Substitutions in a nanobody modelled against a toxin-antitoxin translational repressor

The nanobody covers a helical face and a neighbouring strand of the cytotoxic translational repressor of a Verrucomicrobiota toxin-antitoxin stability system. This surface has a basic patch, an acidic patch and a hydrophobic stretch. All structures and affinity changes here are computed predictions, with no measurements behind them.

Target sequence: MKSVRIEATLRKKIRGKPLAQRRAIGRRIAEIQEAIGKPHLHRGLGLRKLRDEYFEVRLGLQERLVFENTSDALVFEFIGNHDEVKRFLRGR

Starting nanobody: EVQLVESGGGLVQTGDSLRLSCAASGSGFSDFPVAWFRQAPGKQRELVARVGVLGSTEYADFAKVRFTISRDTAKQTVYLQMSSLRPEDTAVYYCAVLGVFEDYWGQGTQVTVSS

Here is the predicted structure of the unmutated complex.
Amino acid sequence: MKSVRIEATLRKKIRGKPLAQRRAIGRRIAEIQEAIGKPHLHRGLGLRKLRDEYFEVRLGLQERLVFENTSDALVFEFIGNHDEVKRFLRGR
Amino acid sequence: EVQLVESGGGLVQTGDSLRLSCAASGSGFSDFPVAWFRQAPGKQRELVARVGVLGSTEYADFAKVRFTISRDTAKQTVYLQMSSLRPEDTAVYYCAVLGVFEDYWGQGTQVTVSS
Repeated sequence: MKSVRIEATLRKKIRGKPLAQRRAIGRRIAEIQEAIGKPHLHRGLGLRKLRDEYFEVRLGLQERLVFENTSDALVFEFIGNHDEVKRFLRGR
Repeated sequence: EVQLVESGGGLVQTGDSLRLSCAASGSGFSDFPVAWFRQAPGKQRELVARVGVLGSTEYADFAKVRFTISRDTAKQTVYLQMSSLRPEDTAVYYCAVLGVFEDYWGQGTQVTVSS
């Protein structure tokens, strides 16, 4: 299983959220770590490839969690709505 | 947070079977992977088996044939069924909940396999 890394800015943002939201984000990350590379486990995750090695997954109705699938790690970098994700990617 | 208590360790002979249990209290047990690790004297702690949130399992090479991890979410318990035990399986066995932001560990249960 690939390791998980969480960028410092994203980690700080998550720590500022209520416990229930932090737990939901943590569970989603754990699900992605388990499912990546196993297509039969992708159902219901809402996983979508963006560009290059960037992917997003939904967190409830409004937010998306963005990660990069590198050779040695899943690097979680950003959380935001659709427009915020597009802006984030442009700066990359 | 999550508290973990291992049980089921003991002194057994080569070839015996033993079932370890890891009982969880608190919230979040079902939301994260759970793993068994072991540590022999003078050695580094090593993964034995892991069960993920989606139900997939992963085993160390030495455990693939002889050990089985299973989870009972309703009882907040994870098991390690060990068969064909050998002296080199002698270790303290630890249960862990592998949270994304922090891990939670039990105190361990001793397994000793005599030849």

Numbering is sequential along each chain, without antibody-specific conventions, and substitutions are always in the nanobody. Initially, CDR1 meets target Arg23 and Arg27, CDR2 surrounds target Glu34, and CDR3 rests on target Ile6, Ile14 and Ile29. Each mutant is built from and compared with the reference, the best design so far.

The first mutant, Asp31Thr/Phe32Tyr/Leu54Ile/Gly55Asn, alters a salt bridge to target Arg27, packing on Gly26, and two backbone hydrogen bonds to Glu34. Predicted affinity decreases. Neutral Thr31 cannot keep the salt bridge and Asn55 only grazes target Glu34, so lost polar contacts are a plausible cause.

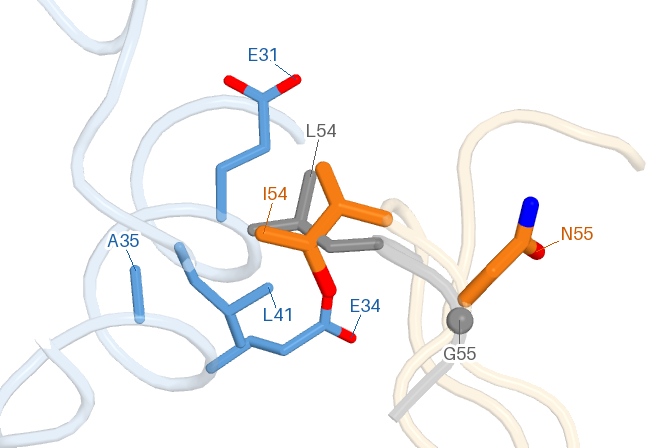
Leu54Ile and Gly55Asn near target Glu31, Glu34 and Leu41, with old side chains gray, new ones orange and target residues blue. These views use one predicted model apiece and draw its polar contacts as dashes; the text follows the consensus of the predictions, so the two can differ.

Gly28Phe/Phe32Gly/Gly52His/Phe101Ile replaces two glycines that skim the target and two phenylalanines, one on target Gly26 and the other on Ile6 and Ile14. The result is a decrease in predicted affinity. Phe28 and His52 find new packing, but Ile101 no longer reaches target Ile6 and Pro33 leaves target Ala30, suggesting poorer coverage of the hydrophobic stretch.

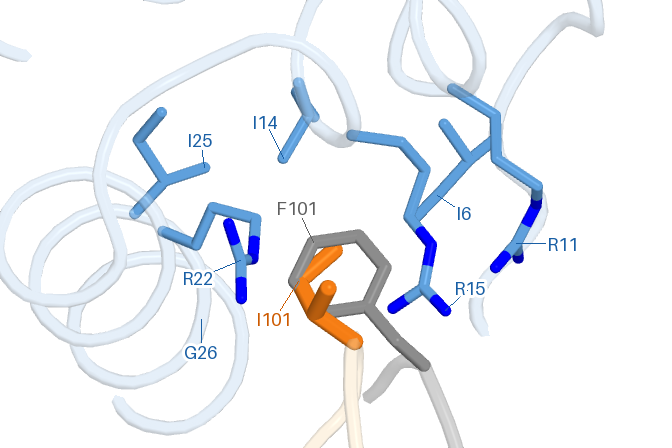
Phe101Ile beside target Ile6, Ile14 and Ile25.

In Ser30Ile/Leu54Ile/Gly55Ser, the original residues make backbone hydrogen bonds, Ser30 to target Arg27 and the others to Glu34. Predicted affinity decreases. The CDR2 bonds survive, but Ile54 misses target Leu41, Ile30 makes no stable contact and Ser27 releases target Arg23. A looser CDR1 may be responsible.

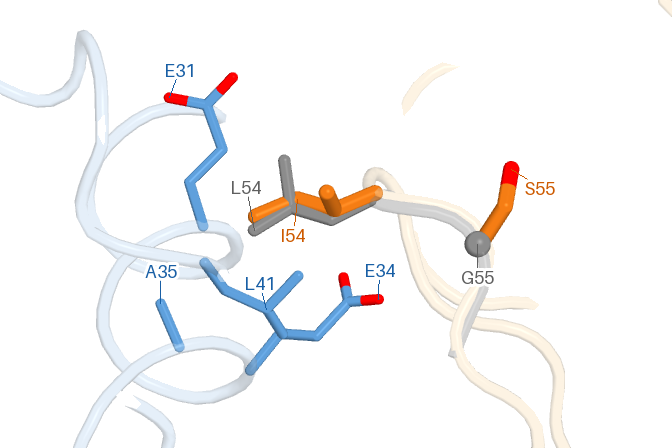
Leu54Ile and Gly55Ser near target Glu31, Glu34 and Leu41.

Gly52Lys/Ser56Tyr changes a glycine at the edge of target Glu34 and a serine that hydrogen-bonds to it through backbone and side chain. Predicted affinity decreases sharply, and no reliable binding mode emerges. Two bulky residues may crowd the loop, though there are no contacts to confirm this.

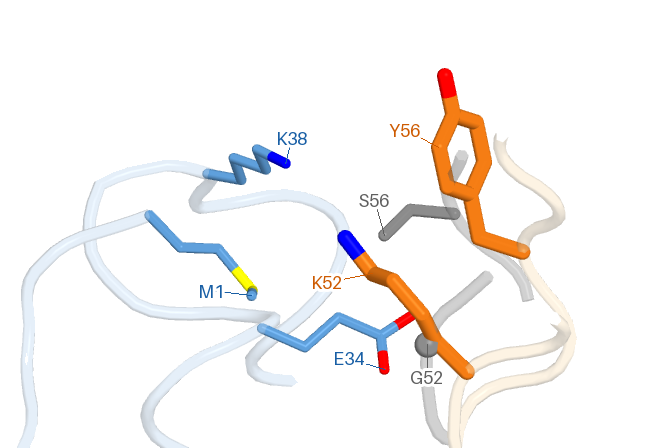
Gly52Lys and Ser56Tyr with target Met1, Glu34 and Lys38.

Gly52Lys/Leu54Phe pairs the same lysine with replacement of the leucine lying on target Glu31, Glu34 and Leu41. Here predicted affinity decreases. Phe54 keeps those contacts, but Lys52 approaches the like-charged target Lys38, and Gly55 and Ser56 lose their backbone bonds to target Glu34. Repulsion and loop distortion could both contribute.

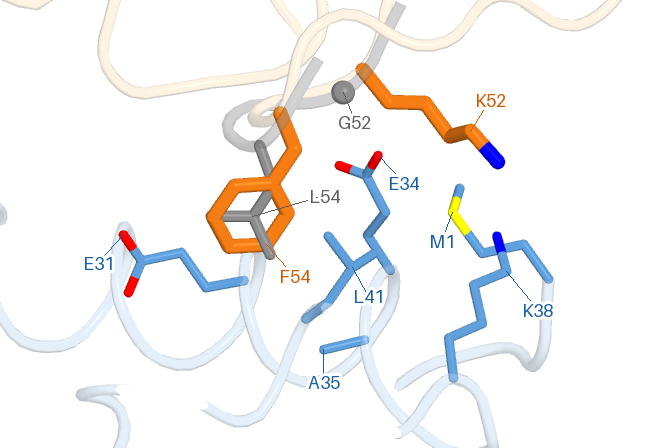
Gly52Lys and Leu54Phe with target Met1, Glu34, Lys38 and Leu41.

Leu54Ala/Ser56Asn/Glu58Val/Val100Ile affects two partners of target Glu34, a glutamate brushing Met1, and the valine on target Ile6, Gly26 and Ile29. A large decrease in predicted affinity follows. The complex is too uncertain to interpret, so no single substitution can be blamed.

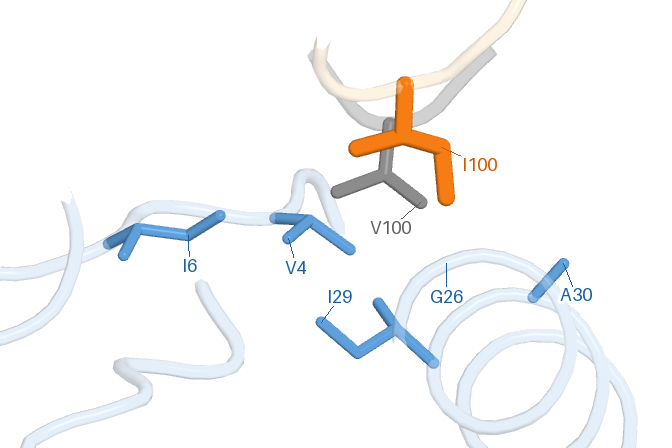
Val100Ile among target Val4, Ile6 and Ile29.

Leu54Thr/Asp103Ser changes the leucine over target Glu31 and Glu34, along with a CDR3 aspartate that has no lasting contact. Predicted affinity increases, making this the reference. Thr54 adds a side-chain hydrogen bond to target Glu34, while Phe101 spreads onto target Ile25, Gly26 and Ile29. Either the new bond or a better-seated CDR3 could explain the gain.

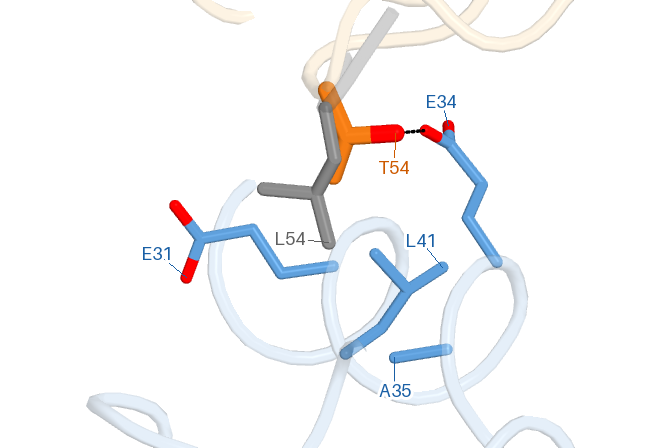
Leu54Thr beside target Glu31, Glu34 and Leu41.

Phe32Tyr/Thr54Leu/Gly55Arg/Glu58Ser restores the leucine in place of the threonine bonded to target Glu34. Phe32 by now rests on target Arg23, while Gly55 and Glu58 are marginal contacts. Predicted affinity increases, and all four substitutions are carried forward. The threonine's extra bond goes, but Arg55 and Ser56 form backbone bonds to target Glu34, and Asp31 takes over a salt bridge to target Arg23 from Glu102. A more positive CDR2 may suit the acidic patch, although Arg55 forms no salt bridge.

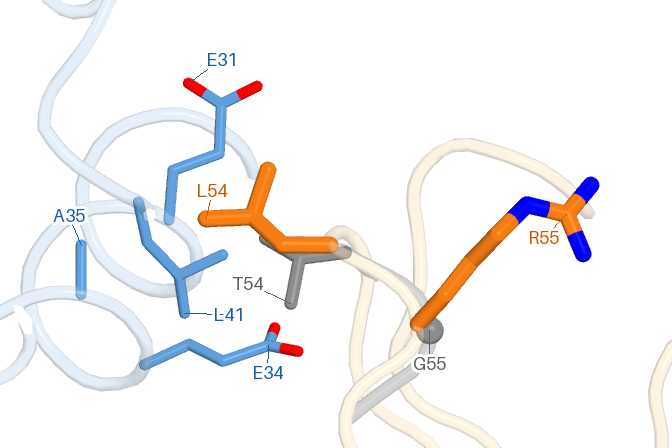
Thr54Leu and Gly55Arg near target Glu31 and Glu34.

Gly28Ala/Gly52Met/Glu102Ile replaces two lightly touching glycines and a glutamate that packs on target Leu19 and pairs with Arg22. Predicted affinity decreases markedly. Met52 reaches target Met1 and Glu34, but Ile102 makes no stable contact and Phe101 also leaves target Arg22. Losing the salt bridge is a likely cost, and filling position 52 may be another.

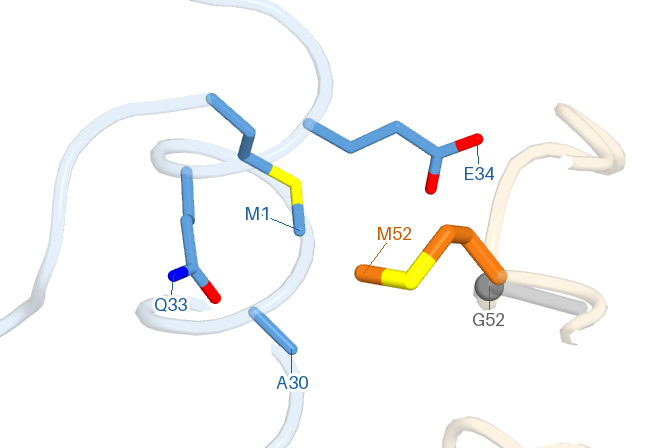
Gly52Met beside target Met1, Gln33 and Glu34.

Val53Thr/Leu54Phe/Arg55Gly changes three residues whose backbones bond to target Glu34, with Val53 also lying against target Arg27, Ala30 and Glu31. The decrease in predicted affinity is large. Thr53 gains a hydrogen bond to target Glu34 but loses the valine's packing, and CDR1 and CDR3 shed contacts. A hydroxyl seems a poor exchange for a methyl here, though the other substitutions may share the blame.

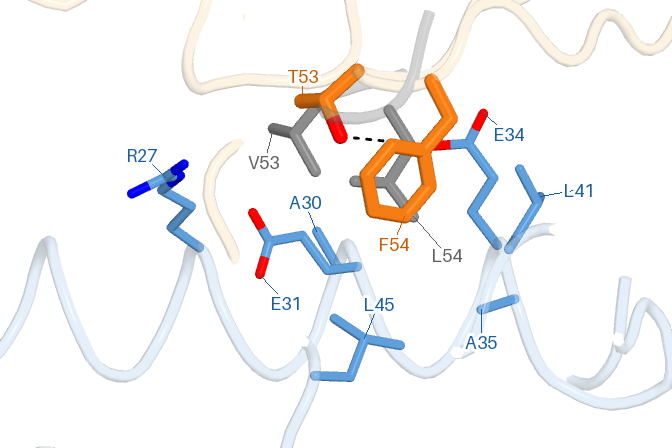
Val53Thr and Leu54Phe with target Arg27, Ala30, Glu31 and Glu34.

Leu54Thr/Glu102Asp revisits the leucine on target Glu31 and Glu34 and shortens the acid paired with target Arg22. Predicted affinity is essentially unchanged, and the reference stays. Asp102 keeps the salt bridge. Target Glu34 gains a hydrogen bond from Thr54 and a salt bridge from Arg50 but loses backbone bonds from Arg55 and Ser56, changes that may cancel.

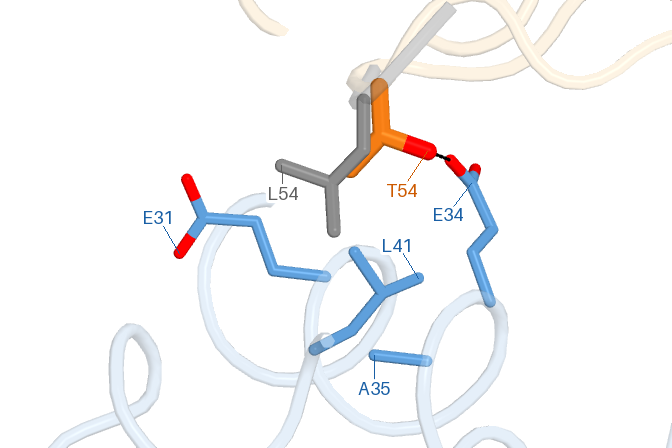
Leu54Thr near target Glu31 and Glu34.

Val53Ile/Leu54Pro alters the two aliphatic residues on target Glu31, both backbone-bonded to Glu34. Predicted affinity decreases steeply. Ile53 retains the valine's contacts, whereas positions 54 to 56 all lose their backbone bonds. Proline, which lacks an amide hydrogen and constrains the loop, is the likelier culprit.

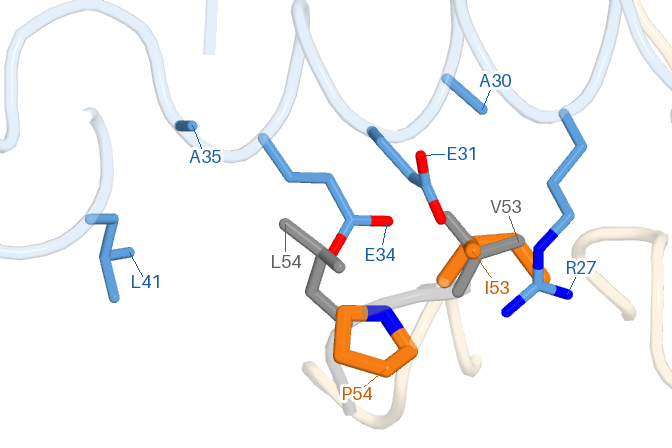
Val53Ile and Leu54Pro with target Ala30, Glu31 and Glu34.

Arg50Trp/Ser56Tyr replaces an arginine just reaching target Met1 and Gln33, and the serine hydrogen-bonded to Glu34. For this pair, predicted affinity decreases. Both rings pack on target Glu34 and Trp50 also meets Met1, but the serine's bonds vanish. Aromatic packing apparently does not replace hydrogen bonding to a carboxylate.

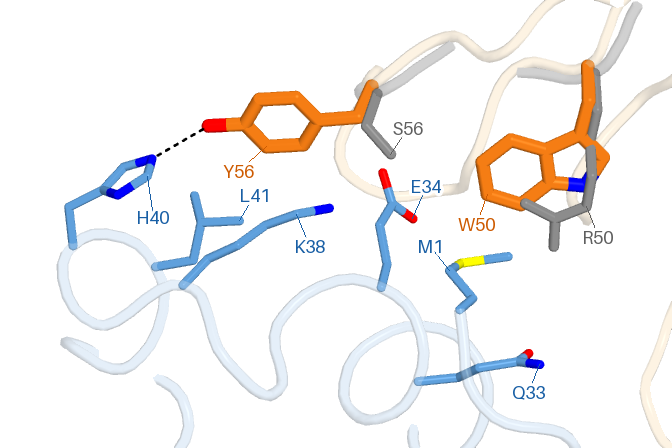
Arg50Trp and Ser56Tyr around target Met1, Gln33 and Glu34.

Gly28Ser/Ser30Glu/Arg55Pro/Phe101His changes a glycine near target Arg23, residues backbone-bonded to target Arg27 and Glu34, and the phenylalanine spanning the hydrophobic stretch. Predicted affinity decreases greatly, with no dependable placement of the nanobody. Proline cannot donate a backbone bond and histidine is polar for an isoleucine-lined site, so either could be damaging.

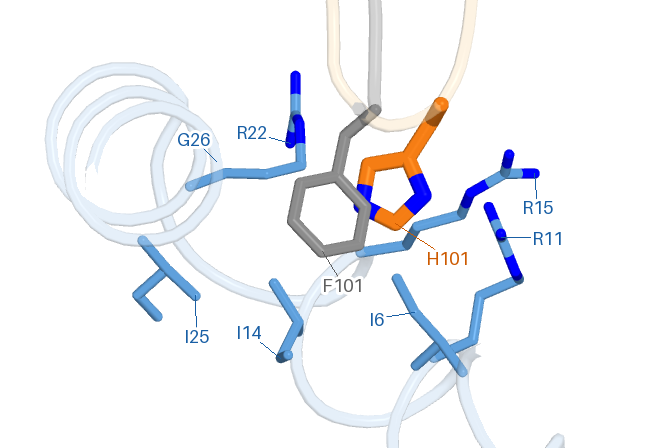
Phe101His, overlaid on the reference pose, among target Ile6, Ile14 and Ile25.

In Ser27Gln/Tyr32Trp/Leu54Pro/Tyr104Glu, the outgoing Tyr32 packs on target Arg23 and Leu54 on Glu31 and Glu34, while Ser27 and Tyr104 are peripheral. There is a large decrease in predicted affinity, and the binding mode is unresolved. Proline may again disrupt CDR2, but the other substitutions cannot be excluded.

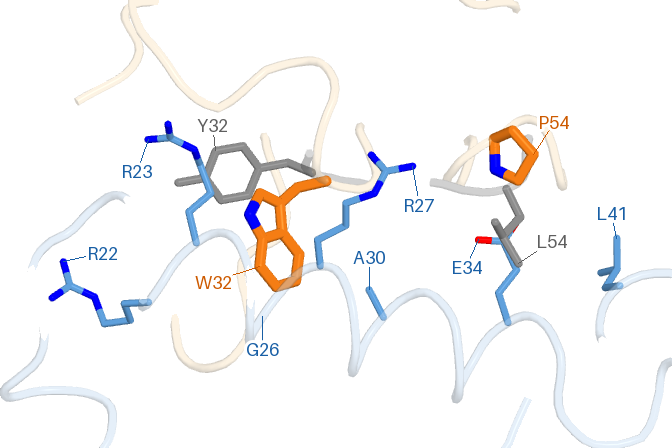
Tyr32Trp and Leu54Pro, overlaid on the reference pose, with target Arg23 and Glu34.

Gly52Asn/Val53Ile/Arg55Asp replaces the glycine bordering target Glu34 and two residues backbone-bonded to it. Predicted affinity decreases substantially, and the model yields no trustworthy complex. Asp55 might be repelled by the acidic patch, and Asn52 might crowd the loop.

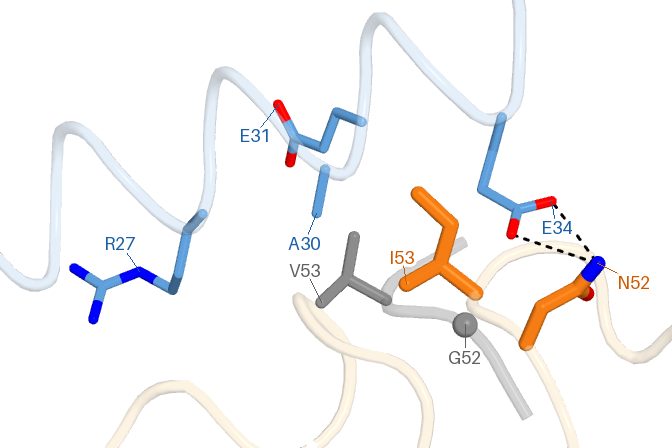
Gly52Asn and Val53Ile near target Ala30, Glu31 and Glu34.

Val53Arg/Leu54Arg exchanges the valine on target Arg27, Ala30 and Glu31 and the leucine on Glu31 and Glu34. Predicted affinity decreases sharply, without a well-defined pose. Despite the nearby acids, long charged side chains may fit poorly here, particularly beside target Arg27.

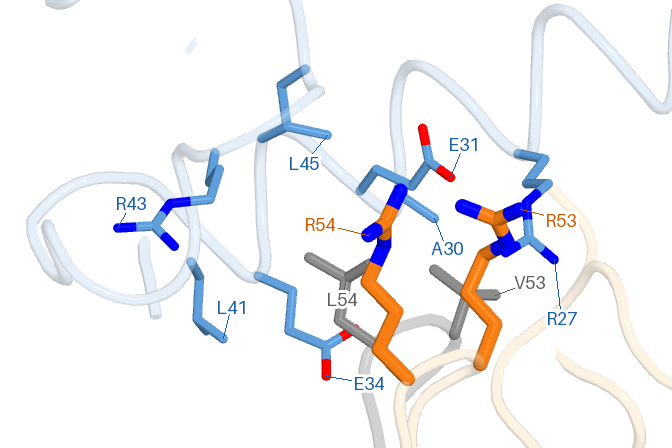
Val53Arg and Leu54Arg, overlaid on the reference pose, with target Arg27, Glu31 and Glu34.

Val34Ala/Val100Tyr/Glu102Asp changes a CDR1 valine without stable target contact, the CDR3 valine on target Gly26 and Ile29, and the glutamate paired with Arg22. Predicted affinity increases, and this mutant becomes the reference. Tyr100 covers target Val4, Ile6, Ile29 and Ala30, with a backbone hydrogen bond to Arg11 and a side-chain bond to Gln33, while Asp102 keeps its salt bridge. Tyrosine's broad ring and polar tip probably supply much of the gain, although no mutant isolates it.

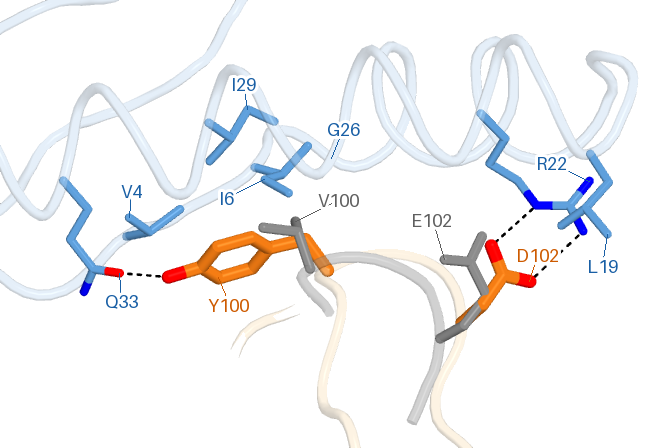
Val100Tyr and Glu102Asp with target Val4, Ile6, Arg22, Ile29 and Gln33.

This mutant is the best overall, with a confidently modelled interface and a large increase in predicted affinity over the start. It carries Phe32Tyr/Val34Ala/Gly55Arg/Glu58Ser/Val100Tyr/Glu102Asp/Asp103Ser.

Final nanobody: EVQLVESGGGLVQTGDSLRLSCAASGSGFSDYPAAWFRQAPGKQRELVARVGVLRSTSYADFAKVRFTISRDTAKQTVYLQMSSLRPEDTAVYYCAVLGYFDSYWGQGTQVTVSS

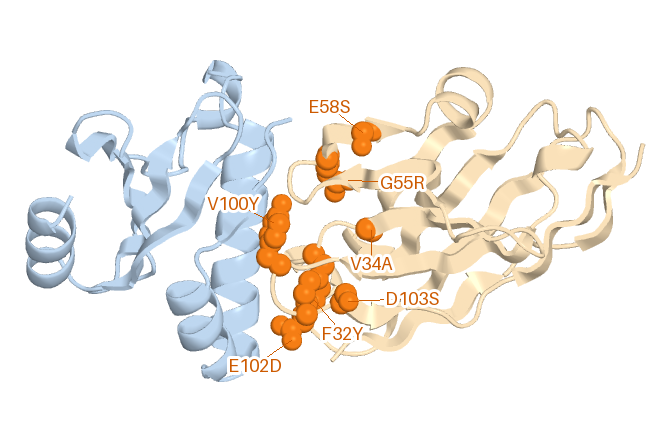
The final complex, with the target pale blue, the nanobody pale orange and side chains that differ from the start as orange spheres.

For this target, the predictions favor aromatic residues in CDR3, with Tyr100 and Phe101 covering the hydrophobic stretch around target Ile6, Ile14 and Ile29. They favor acids facing the arginines: Asp31 for target Arg23 and Arg27, and aspartate or glutamate at nanobody position 102 for target Arg22. In CDR2, they favor backbone hydrogen bonds from positions 53 to 56 to target Glu34, with glycine at 52, valine at 53, leucine or threonine at 54, arginine at 55 and serine at 56.

Because substitutions come in groups, individual preferences remain inferences. The predictions nevertheless argue against any side chain at nanobody position 52, proline at 54 or 55, paired arginines at 53 and 54, a bulky ring at 56, a smaller or more polar residue at 101, and removal of the acids at 31 and 102.